# Fitting an antibody to a Tamlana STAS/SEC14 domain

How does an antibody cover a greasy patch without stranding the charges around it? That is the problem posed by a largely helical site on a STAS/SEC14 domain-containing protein from Tamlana. Its leucine, isoleucine and methionine side chains favor burial, while the nearby lysines, arginine and acidic residues need water or a polar partner.

Target sequence: MNIHTQNRPEWKYHLNTEYIYIDFSGLNSDKDILNQIEMAVAMGLERPDKSVRALVHFKGARTNPGTTRQMAILGKMVQPKIKKSVLVGSSDFLSLLVKVYTSQTGSKIKFFTDMSVALEYLTSN

Starting antibody Fv: VH: QVQLVQSGAEVKKPGASVKVSCKASGYNFTPFLVHWVRQAPGQGLEWVGWIVPFTGDTFYAQKFRGRVTMTRDTSISTAYMELSRLRSDDTAVYYCARLRTFLLSRLTPDAPWGRGTLVTVSS VL: QAVLTQPPSVSGAPGQRVTISCTGSSSKIGDDNGIHWYQQLPGTAPKLLIYENNKRASGVPDRFSGSKSGTSASLAITGLQAEDEADYYCQSYEYSEDIVVFGGGTQLTVL

Predicted starting complex, target first:
């Protein structure tokens, strides 16, 4: 199975509101994680400022200093495009990852454990 | 067409500094890394470092830390590399380039290079 | 720190096949980013030939090919032509330290 082709970021709709779905579930390497982020950021950068709603589904990804640095740089690049963003996953590692990401990027990404609740929040307003 | 246009050749004395420019055109400048790579006469390619034009973040090869500064001016799509405390073994052609390494640069098949800037350091 | 070792020179007659090796000193050579190859014609800047081990850059003839096995990568040129006389560099990215590594270069002579 080519996880890269099955997990590519994609534009989806919830109640007529567009969002980008970015799923990291099942990614086992730094390459796959960064490739996913790179594609998502490239897609977001094509959109008008303050227009992108992003849903990140994140589970158990490992990090190292180089991967964390690259994620922060990519996150900084896309922030001007973001209208709203959510992170969905377990609570095990997310508090540290979210703190690092938000402190380095200025992101206001909000954490959820329930996908349906996250989608409701993401597509409101 | 994608182009990286570099400033002209420089002749410097040991101990001086040099600042080389690299003006990008034909692509969206800010999201793609600009790398600096040098080549001494008759020698191979040596990576100096990179800059992210959008954020200003830089990363330098260990050999050049403390002597190199990379900057950019996004309003004119131009990257800069400044090398200080020059010595004779800094004589080289200095290239700016987009390399296929990481970040958004991995997503394109293009890897444009400038034509190079000869920096000669002699007393 | 990673090192990419290339033979300093190779040669071949027109029409022949030559290969240029690129061997890493680190177990992480090209594992996440792959190995890229550049051609540098005399007096010019390098030009991308092969990226991610075996993908040809735009406009590169199919007589250029790349492969990787373990810590060793190879550039192959078939149907060798006079205009192939150039210096060739492999390049990798060392992921854990965010550094770019170039091989020492290989001078190809067409006899």
């Amino acid at each position: 199975m080519n996880i890269h082709t099955q997990n590519r970021p994609e534009w989806k709709y919830h109640l007529n509101t567009e969002y980008i779905y970015i799923d990291f579930s099942g990614l086992n390497s730094d390459k796959d994680i960064l490739n996913q982020i790179e594609m998502a950021v490239a897609m977001g950068l094509e959109r008008p400022d303050k227009s992108v709603r992003a849903l990140v589904h994140f589970k158990g990804a490992r990090t190292n200093p180089g991967t964390t640095r690259q994620m922060a740089i990519l996150g900084k690049m896309v922030q001007p495009k973001i209208k709203k963003s959510v992170l969905v996953g377990s609570s095990d590692f997310l508090s540290l990852l979210v703190k690092v990401y938000t402190s380095q990027t200025g992101s206001k990404i909000k954490f959820f454990t329930d996908m349906s609740v996250a989608l409701e929040y993401l597509t409101s307003n | 067409q994608v182009q990286l246009v570099q400033s002209g050749a420089e002749v410097k004395k040991p101990g001086a500094s040099v600042k080389v420019s690299c003006k990008a055109s034909g692509y969206n400048f800010t999201p793609f890394l600009v790398h600096w790579v040098r080549q001494a006469p008759g020698q191979g390619l040596e990576w100096v470092g990179w800059i992210v034009p959008f954020t200003g973040d830089t990363f330098y090869a260990q050999k050049f830390r403390g002597r190199v500064t990379m900057t950019r001016d996004t309003s004119i799509s131009t990257a800069y590399m400044e090398l200080s405390r020059l010595r004779s073994d800094d004589t080289a052609v200095y290239y700016c380039a987009r390399l296929r390494t990481f970040l958004l640069s991995r997503l394109t098949p293009d890897a444009p290079w400038g034509r190079g800037t000869l920096v000669t350091v002699s007393s | 720190q990673a090192v990419l070792t290339q033979p300093p020179s190779v040669s071949g007659a027109p029409g022949q096949r030559v290969t240029i090796s690129c061997t890493g000193s680190s177990s992480k050579i090209g594992d996440d980013n792959g190995i890229h190859w550049y051609q540098q014609l005399p007096g010019t800047a390098p030009k991308l030939l092969i990226y991610e081990n075996n993908k040809r850059a735009s406009g590169v003839p199919d007589r250029f090919s790349g492969s990787k096995s373990g810590t060793s990568a190879s550039l192959a040129i078939t149907g060798l032509q006079a205009e192939d006389e150039a210096d060739y560099y492999c390049q990798s990215y060392e992921y854990s330290e965010d550094i770019v590594v170039f091989g020492g270069g290989t001078q190809l002579t067409v006899l």

Antibody residues are marked VH or VL, and numbering runs sequentially along each chain. All structures and outcomes here come from computation, with nothing measured at the bench.

At the start, CDR-H2 lies along target Arg69, Ile73, Lys76 and Met77. CDR-H3 spans from target Glu38 to Leu74, and CDR-L3 reaches target Asp30, Leu34, Arg69 and Gln70. Each variant is built on the best design so far and compared with it.

## VH L103Y + VH R106Q

What happens when CDR-H3 trades a leucine for tyrosine and an arginine for glutamine?

Result: Predicted binding is far weaker. VH Leu103 nestles against target Gln70, Ile73 and Leu74 while its backbone hydrogen-bonds to target Glu38, which also forms a salt bridge with VH Arg106. The variant has no reliable modelled position. Added bulk or lost charge could be responsible.

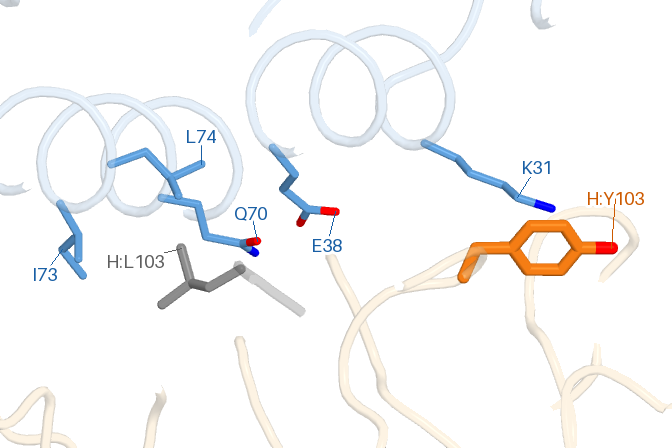
VH L103Y overlaid on the earlier pose near target Glu38, Gln70, Ile73 and Leu74, with the old side chain gray, the new one orange and target residues blue. Only one of the repeated predictions is pictured each time, with dashes for its possible hydrogen bonds; a bond that most other predictions lack is treated as absent in the text.

## VH W50L + VH L103S

How do smaller side chains fare in CDR-H2 and CDR-H3?

Result: The variant ranks far lower. VH Trp50 and VH Leu103 both rest against target Ile73, and shrinking them may uncover that hydrophobic surface. The new complex is too uncertain to confirm this.

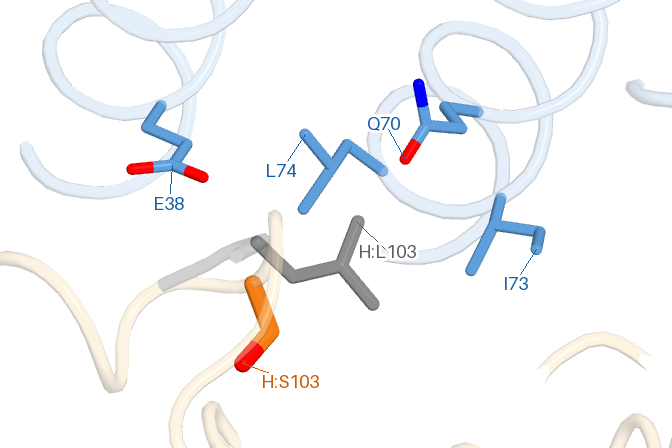
VH L103S beside target Glu38, Gln70, Ile73 and Leu74.

## VH T55V + VH D57L

What if two polar CDR-H2 residues become hydrophobic at roughly the same size?

Result: The pair is predicted to diminish binding sharply. VH Thr55 touches target Lys76, and VH Asp57 forms a salt bridge with that lysine while leaning on target Ile73. Leucine cannot pair with a charge, which is a plausible cause, though the new contacts are unresolved.

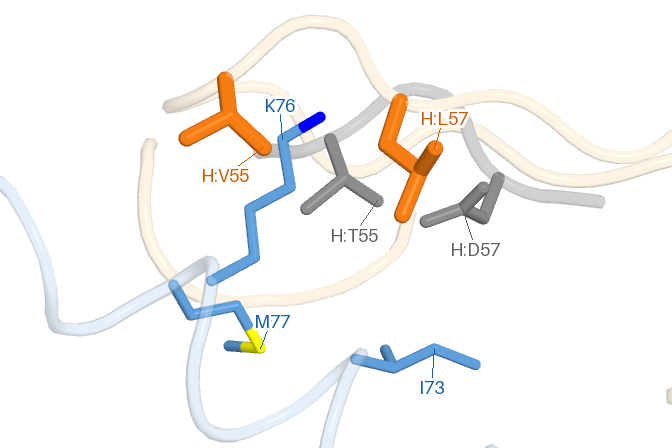
VH T55V + VH D57L with target Ile73, Lys76 and Met77.

## VL Y95P

What does proline do in place of this CDR-L3 tyrosine?

Result: The antibody is predicted to bind much more weakly. VL Tyr95 lies against target Asp30 and Leu34. Proline probably lacks that reach and may also bend the loop, but no dependable arrangement emerges.

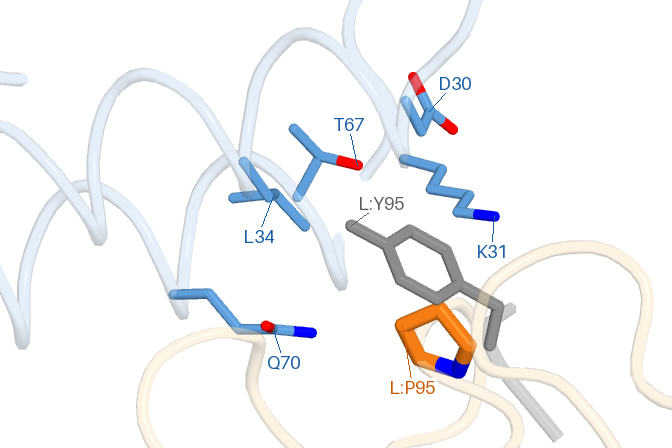
VL Y95P overlaid on the earlier pose near target Asp30, Lys31 and Leu34.

## VH F102N + VL Y95Q

How do amides compare with aromatic rings in CDR-H3 and CDR-L3?

Result: This variant ranks much lower. It removes the VH Phe102 ring that meets target Gln70 and the VL Tyr95 ring beside target Asp30 and Leu34. Its placement is uncertain, but amides would likely offer less packing surface.

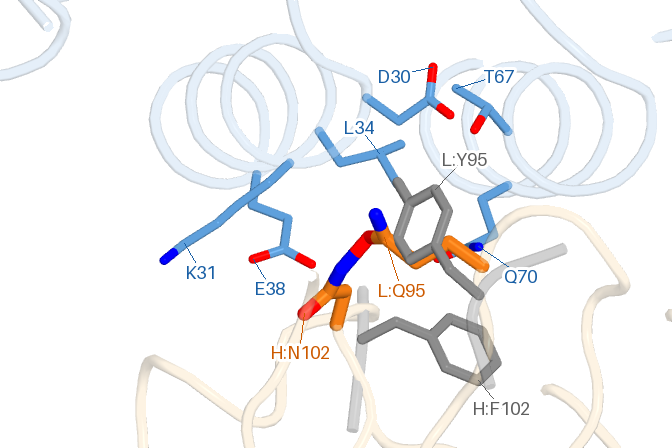
VH F102N + VL Y95Q among target Asp30, Leu34, Glu38 and Gln70.

## VH L107P

What follows when a CDR-H3 leucine becomes proline?

Result: Predicted binding is weaker. VH Leu107 sits against target Glu38 and Met39. Proline may give up that packing or constrain the backbone, and the variant cannot be positioned well enough to tell.

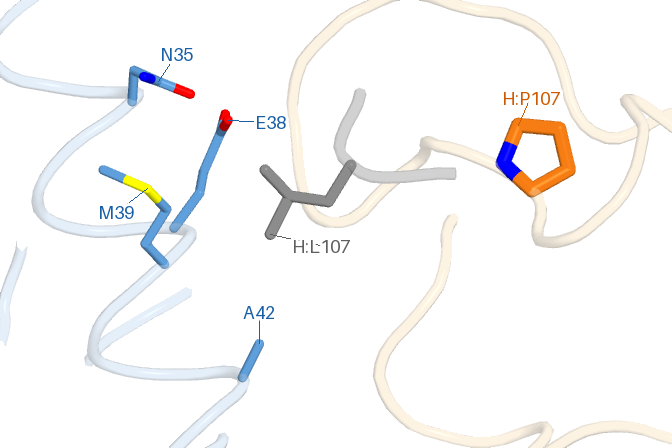
VH L107P overlaid on the earlier pose near target Asn35, Glu38 and Met39.

## VH T55D

How does another negative charge in CDR-H2 affect the design?

Result: It ranks lower. VH Thr55 touches target Lys76, so aspartate looks like a natural partner, yet no trustworthy complex results. Crowding a second acid beside VH Asp57 may cost more than the lysine can repay.

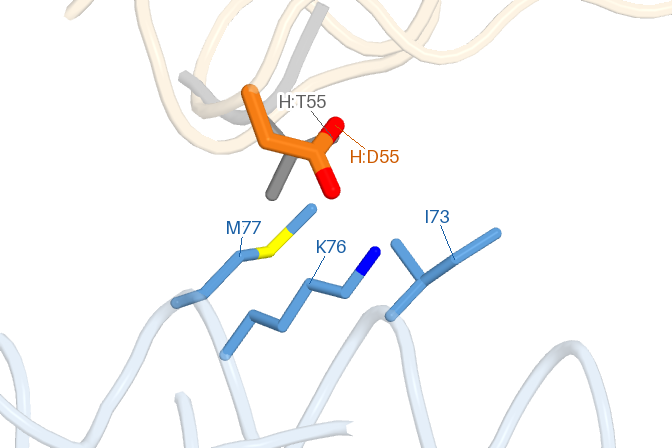
VH T55D near target Ile73, Lys76 and Met77.

## VH D57M + VH F102L

What about methionine in CDR-H2 together with leucine in CDR-H3?

Result: Binding is predicted to be far weaker. Methionine cannot keep the salt bridge from VH Asp57 to target Lys76, and leucine lacks the flat face that VH Phe102 offers target Gln70. With the new geometry unsettled, either loss could matter.

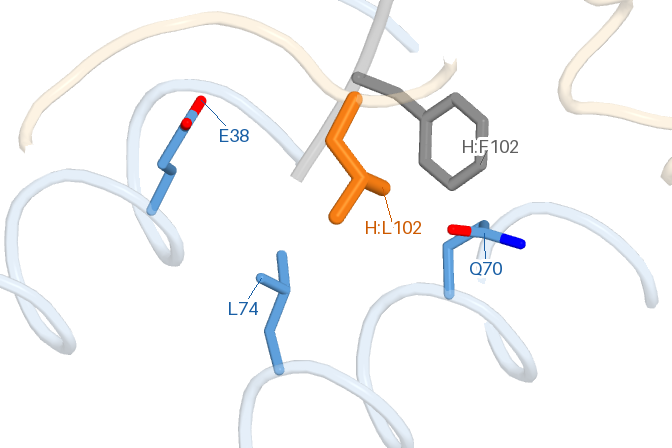
VH F102L with target Glu38, Gln70 and Leu74.

## VL Y95W

How does a larger aromatic fare in CDR-L3?

Result: Tryptophan is predicted to diminish binding greatly. Whether it keeps the contacts of VL Tyr95 with target Asp30 and Leu34 is unclear, since the complex is poorly defined. Together with the proline result, this suggests that tyrosine's particular shape or hydroxyl matters.

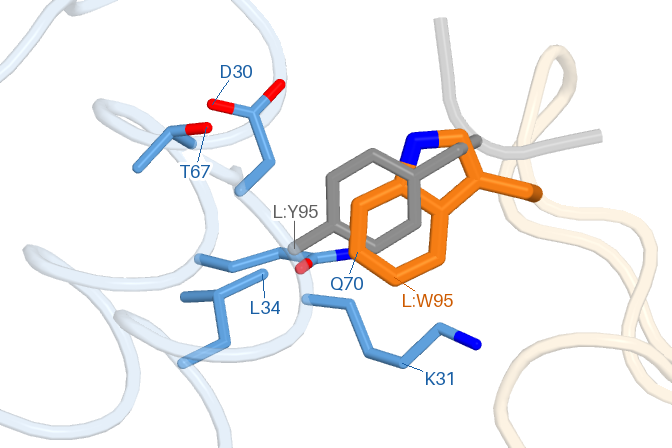
VL Y95W beside target Asp30, Lys31 and Leu34.

## VH F102W + VL G34D

What comes of a larger aromatic in CDR-H3 and an acid in CDR-L1?

Result: The variant is predicted to bind more tightly, and both changes carry forward. Where VH Phe102 meets target Gln70, tryptophan extends over target Ile73 and Leu74 as well. VL Gly34 has no steady contact, whereas aspartate forms a salt bridge with target Lys31.

The neighbors adjust. VH Leu103 shifts from target Gln70 and Ile73 to Met77, and VH Leu104 leaves target Val41. VL Asp32 gains a hydrogen bond to target Ser29, and VL Tyr95 now touches target Lys31. Broader hydrophobic cover and the new charge pair may both help, but their shares cannot be separated.

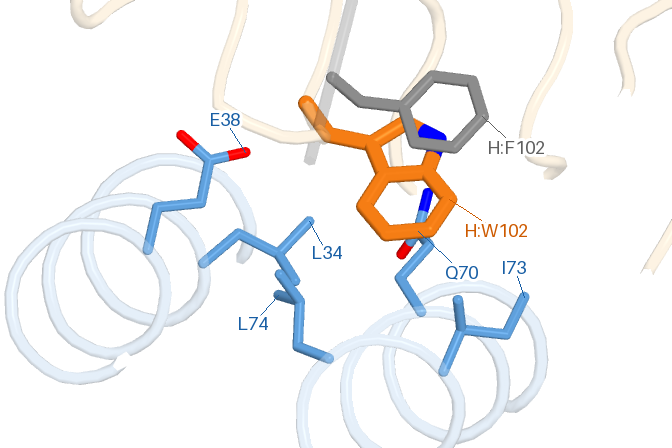
VH F102W among target Leu34, Gln70, Ile73 and Leu74.

## VH T55Y

What if the CDR-H2 threonine becomes a tyrosine?

Result: The variant ranks far lower than the best design so far. VH Thr55 fits beside target Lys76, while the tyrosine version has no credible placement. Since aspartate also ranks lower, this position may prefer something compact and neutral.

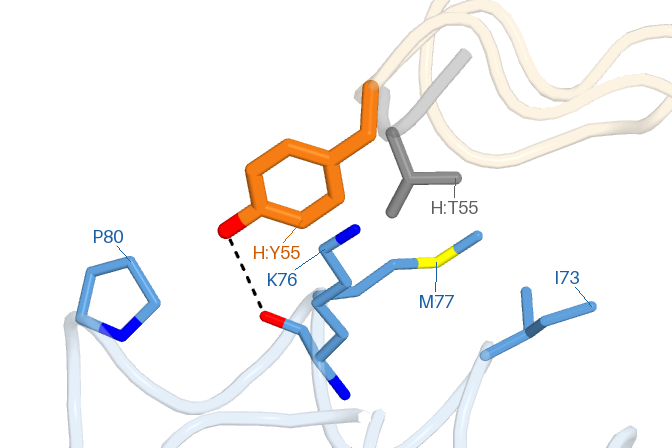
VH T55Y near target Ile73, Lys76, Met77 and Pro80.

## VH F54W + VL D98Y

How do tryptophan in CDR-H2 and tyrosine in CDR-L3 work together?

Result: Predicted binding is weaker. VH Trp54 touches target Met77, as phenylalanine does. VL Tyr98 gives up aspartate's salt bridge to target Arg69 and hydrogen bond to target Gln70. It instead lies against both and against target Gly66, whose backbone it hydrogen-bonds.

Elsewhere, VH Trp102 and the VL Tyr95 backbone gain hydrogen bonds to target Gln70, and VH Leu104 meets target Ala42. VH Asp57 leaves target Ile73, and VL Asp32 loses target Ser29. The gains may not offset the missing salt bridge, though neither change is tested alone.

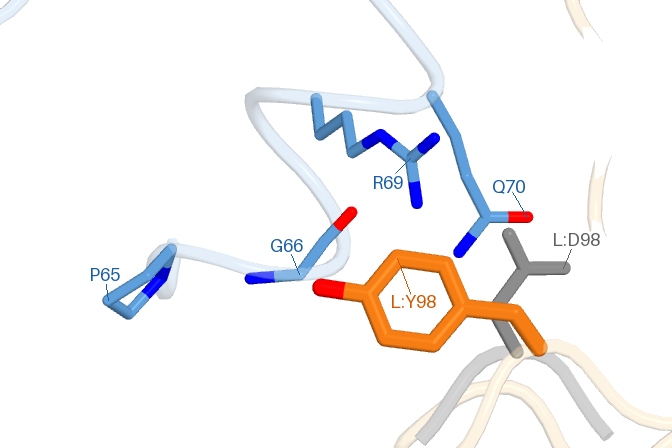
VL D98Y with target Pro65, Gly66, Arg69 and Gln70.

## VH V52Y + VH T55Y

What do two tyrosines do in CDR-H2?

Result: They are predicted to diminish binding steeply. VH Val52 and VH Thr55 contact target Ile73 and Lys76 respectively, and larger rings may crowd that helix, although their placement is unknown. VH T55Y ranks far lower by itself, so this says little about VH V52Y.

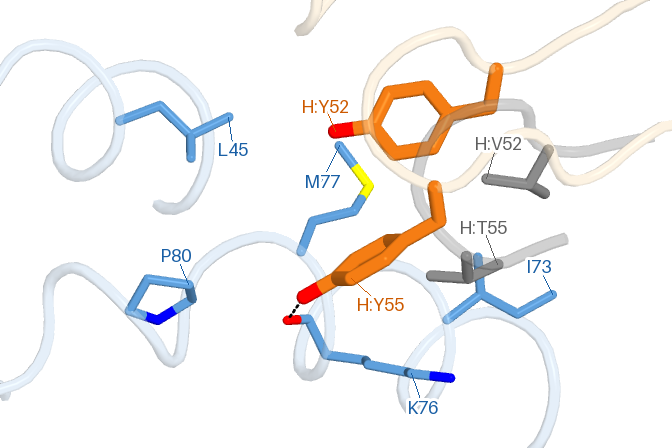
VH V52Y + VH T55Y beside target Ile73, Lys76 and Met77.

## VH T55D + VH L107W

How does aspartate in CDR-H2 combine with tryptophan in CDR-H3?

Result: The combination ranks much lower. It replaces VH Thr55, next to target Lys76, and enlarges VH Leu107, which starts out against target Glu38 and Met39. No clear binding mode emerges. The aspartate ranks lower alone in the starting design, so tryptophan's part is uncertain.

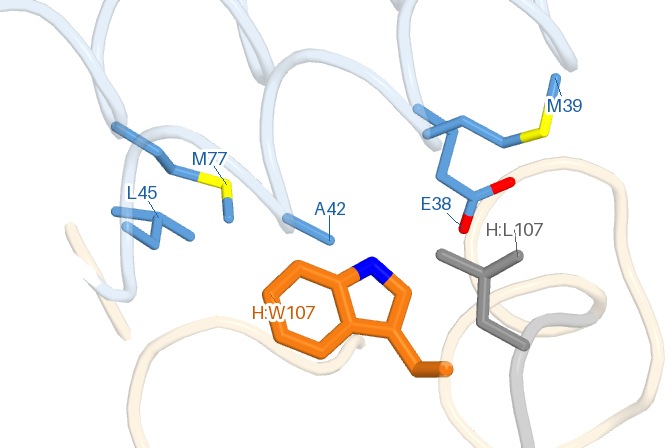
VH L107W near target Glu38, Met39 and Ala42.

## VH P31L + VL E97L

What happens with a new leucine in both CDR-H1 and CDR-L3?

Result: Predicted binding is stronger, and both changes are kept. VH Pro31 only grazes target Met77, and leucine brushes target Leu45 too. VL Glu97 has a faint contact with target Arg69, while its replacement has no lasting one. VH Thr55 also slips away from target Lys76. These marginal contacts do not explain the gain.

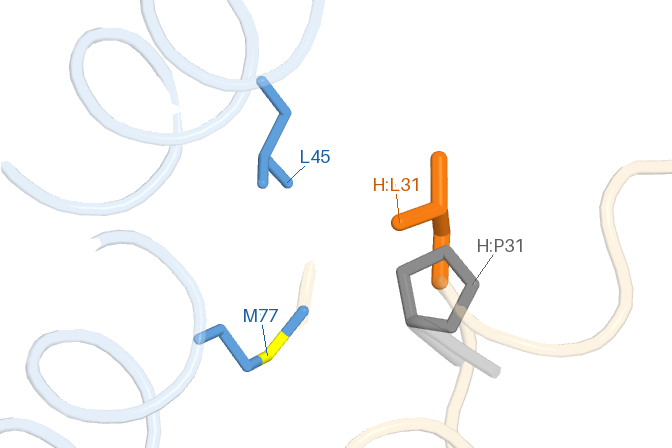
VH P31L with target Leu45 and Met77.

## VH L104Y

How does tyrosine compare with leucine at this CDR-H3 position?

Result: The change is predicted to boost binding and is kept. VH Leu104 rests on target Glu38 and hydrogen-bonds to it through its own backbone. Tyrosine preserves this, adds packing against target Ala42, and hydrogen-bonds to the backbone of both target residues. A ring tipped with a hydroxyl likely suits this spot, where the small alanine leaves the helix backbone accessible.

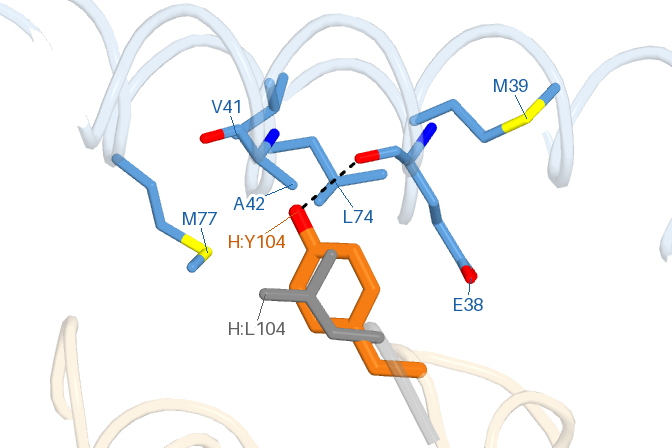
VH L104Y among target Glu38, Val41, Ala42 and Leu74.

## The resulting design

The best design overall carries VH P31L + VH F102W + VH L104Y + VL G34D + VL E97L and is predicted to bind far more tightly than the start.

Final sequence: VH: QVQLVQSGAEVKKPGASVKVSCKASGYNFTLFLVHWVRQAPGQGLEWVGWIVPFTGDTFYAQKFRGRVTMTRDTSISTAYMELSRLRSDDTAVYYCARLRTWLYSRLTPDAPWGRGTLVTVSS VL: QAVLTQPPSVSGAPGQRVTISCTGSSSKIGDDNDIHWYQQLPGTAPKLLIYENNKRASGVPDRFSGSKSGTSASLAITGLQAEDEADYYCQSYEYSLDIVVFGGGTQLTVL

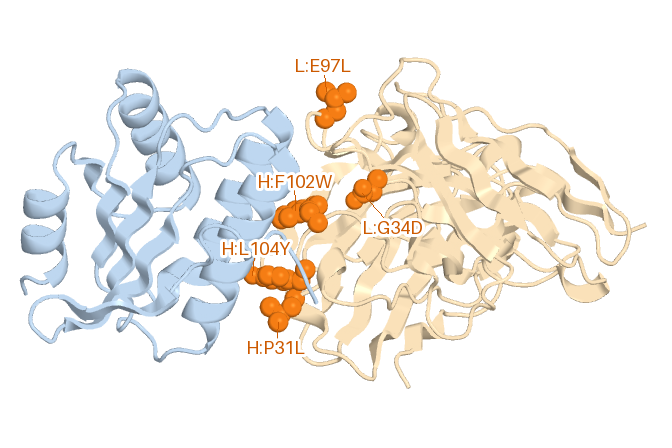
The whole final complex, with the target pale blue, the antibody pale orange and side chains that differ from the start as orange spheres.

## What this target wants from a binder

The predictions favor a hydrophobic center supplied by CDR-H3. VH Trp102 covers target Leu34, Gln70, Ile73 and Leu74, VH Leu103 meets target Met77, and VH Tyr104 combines packing with hydrogen bonds at target Glu38 and Ala42. VH Trp50, Val52 and Phe54 extend the cover over target Ile73, Leu45 and Met77.

Around that center, they favor acids facing the target's basic residues: VH Asp57 for Lys76, VL Asp34 for Lys31 and VL Asp98 for Arg69. The evidence for each comes from paired changes. The starting salt bridge from VH Arg106 to target Glu38 is absent from the final model, so it appears less essential.

Single changes support keeping tyrosine at VL 95, beside target Asp30, Lys31 and Leu34, and choosing threonine over aspartate or tyrosine at VH 55. The predictions argue against proline at VL 95 or VH 107, and against combinations that shrink the central hydrophobic residues or remove the salt-bridging acids. Extra bulk depends on its location: tyrosine at VH 104 ranks higher, while tyrosine at VH 55 and tryptophan at VL 95 rank far lower.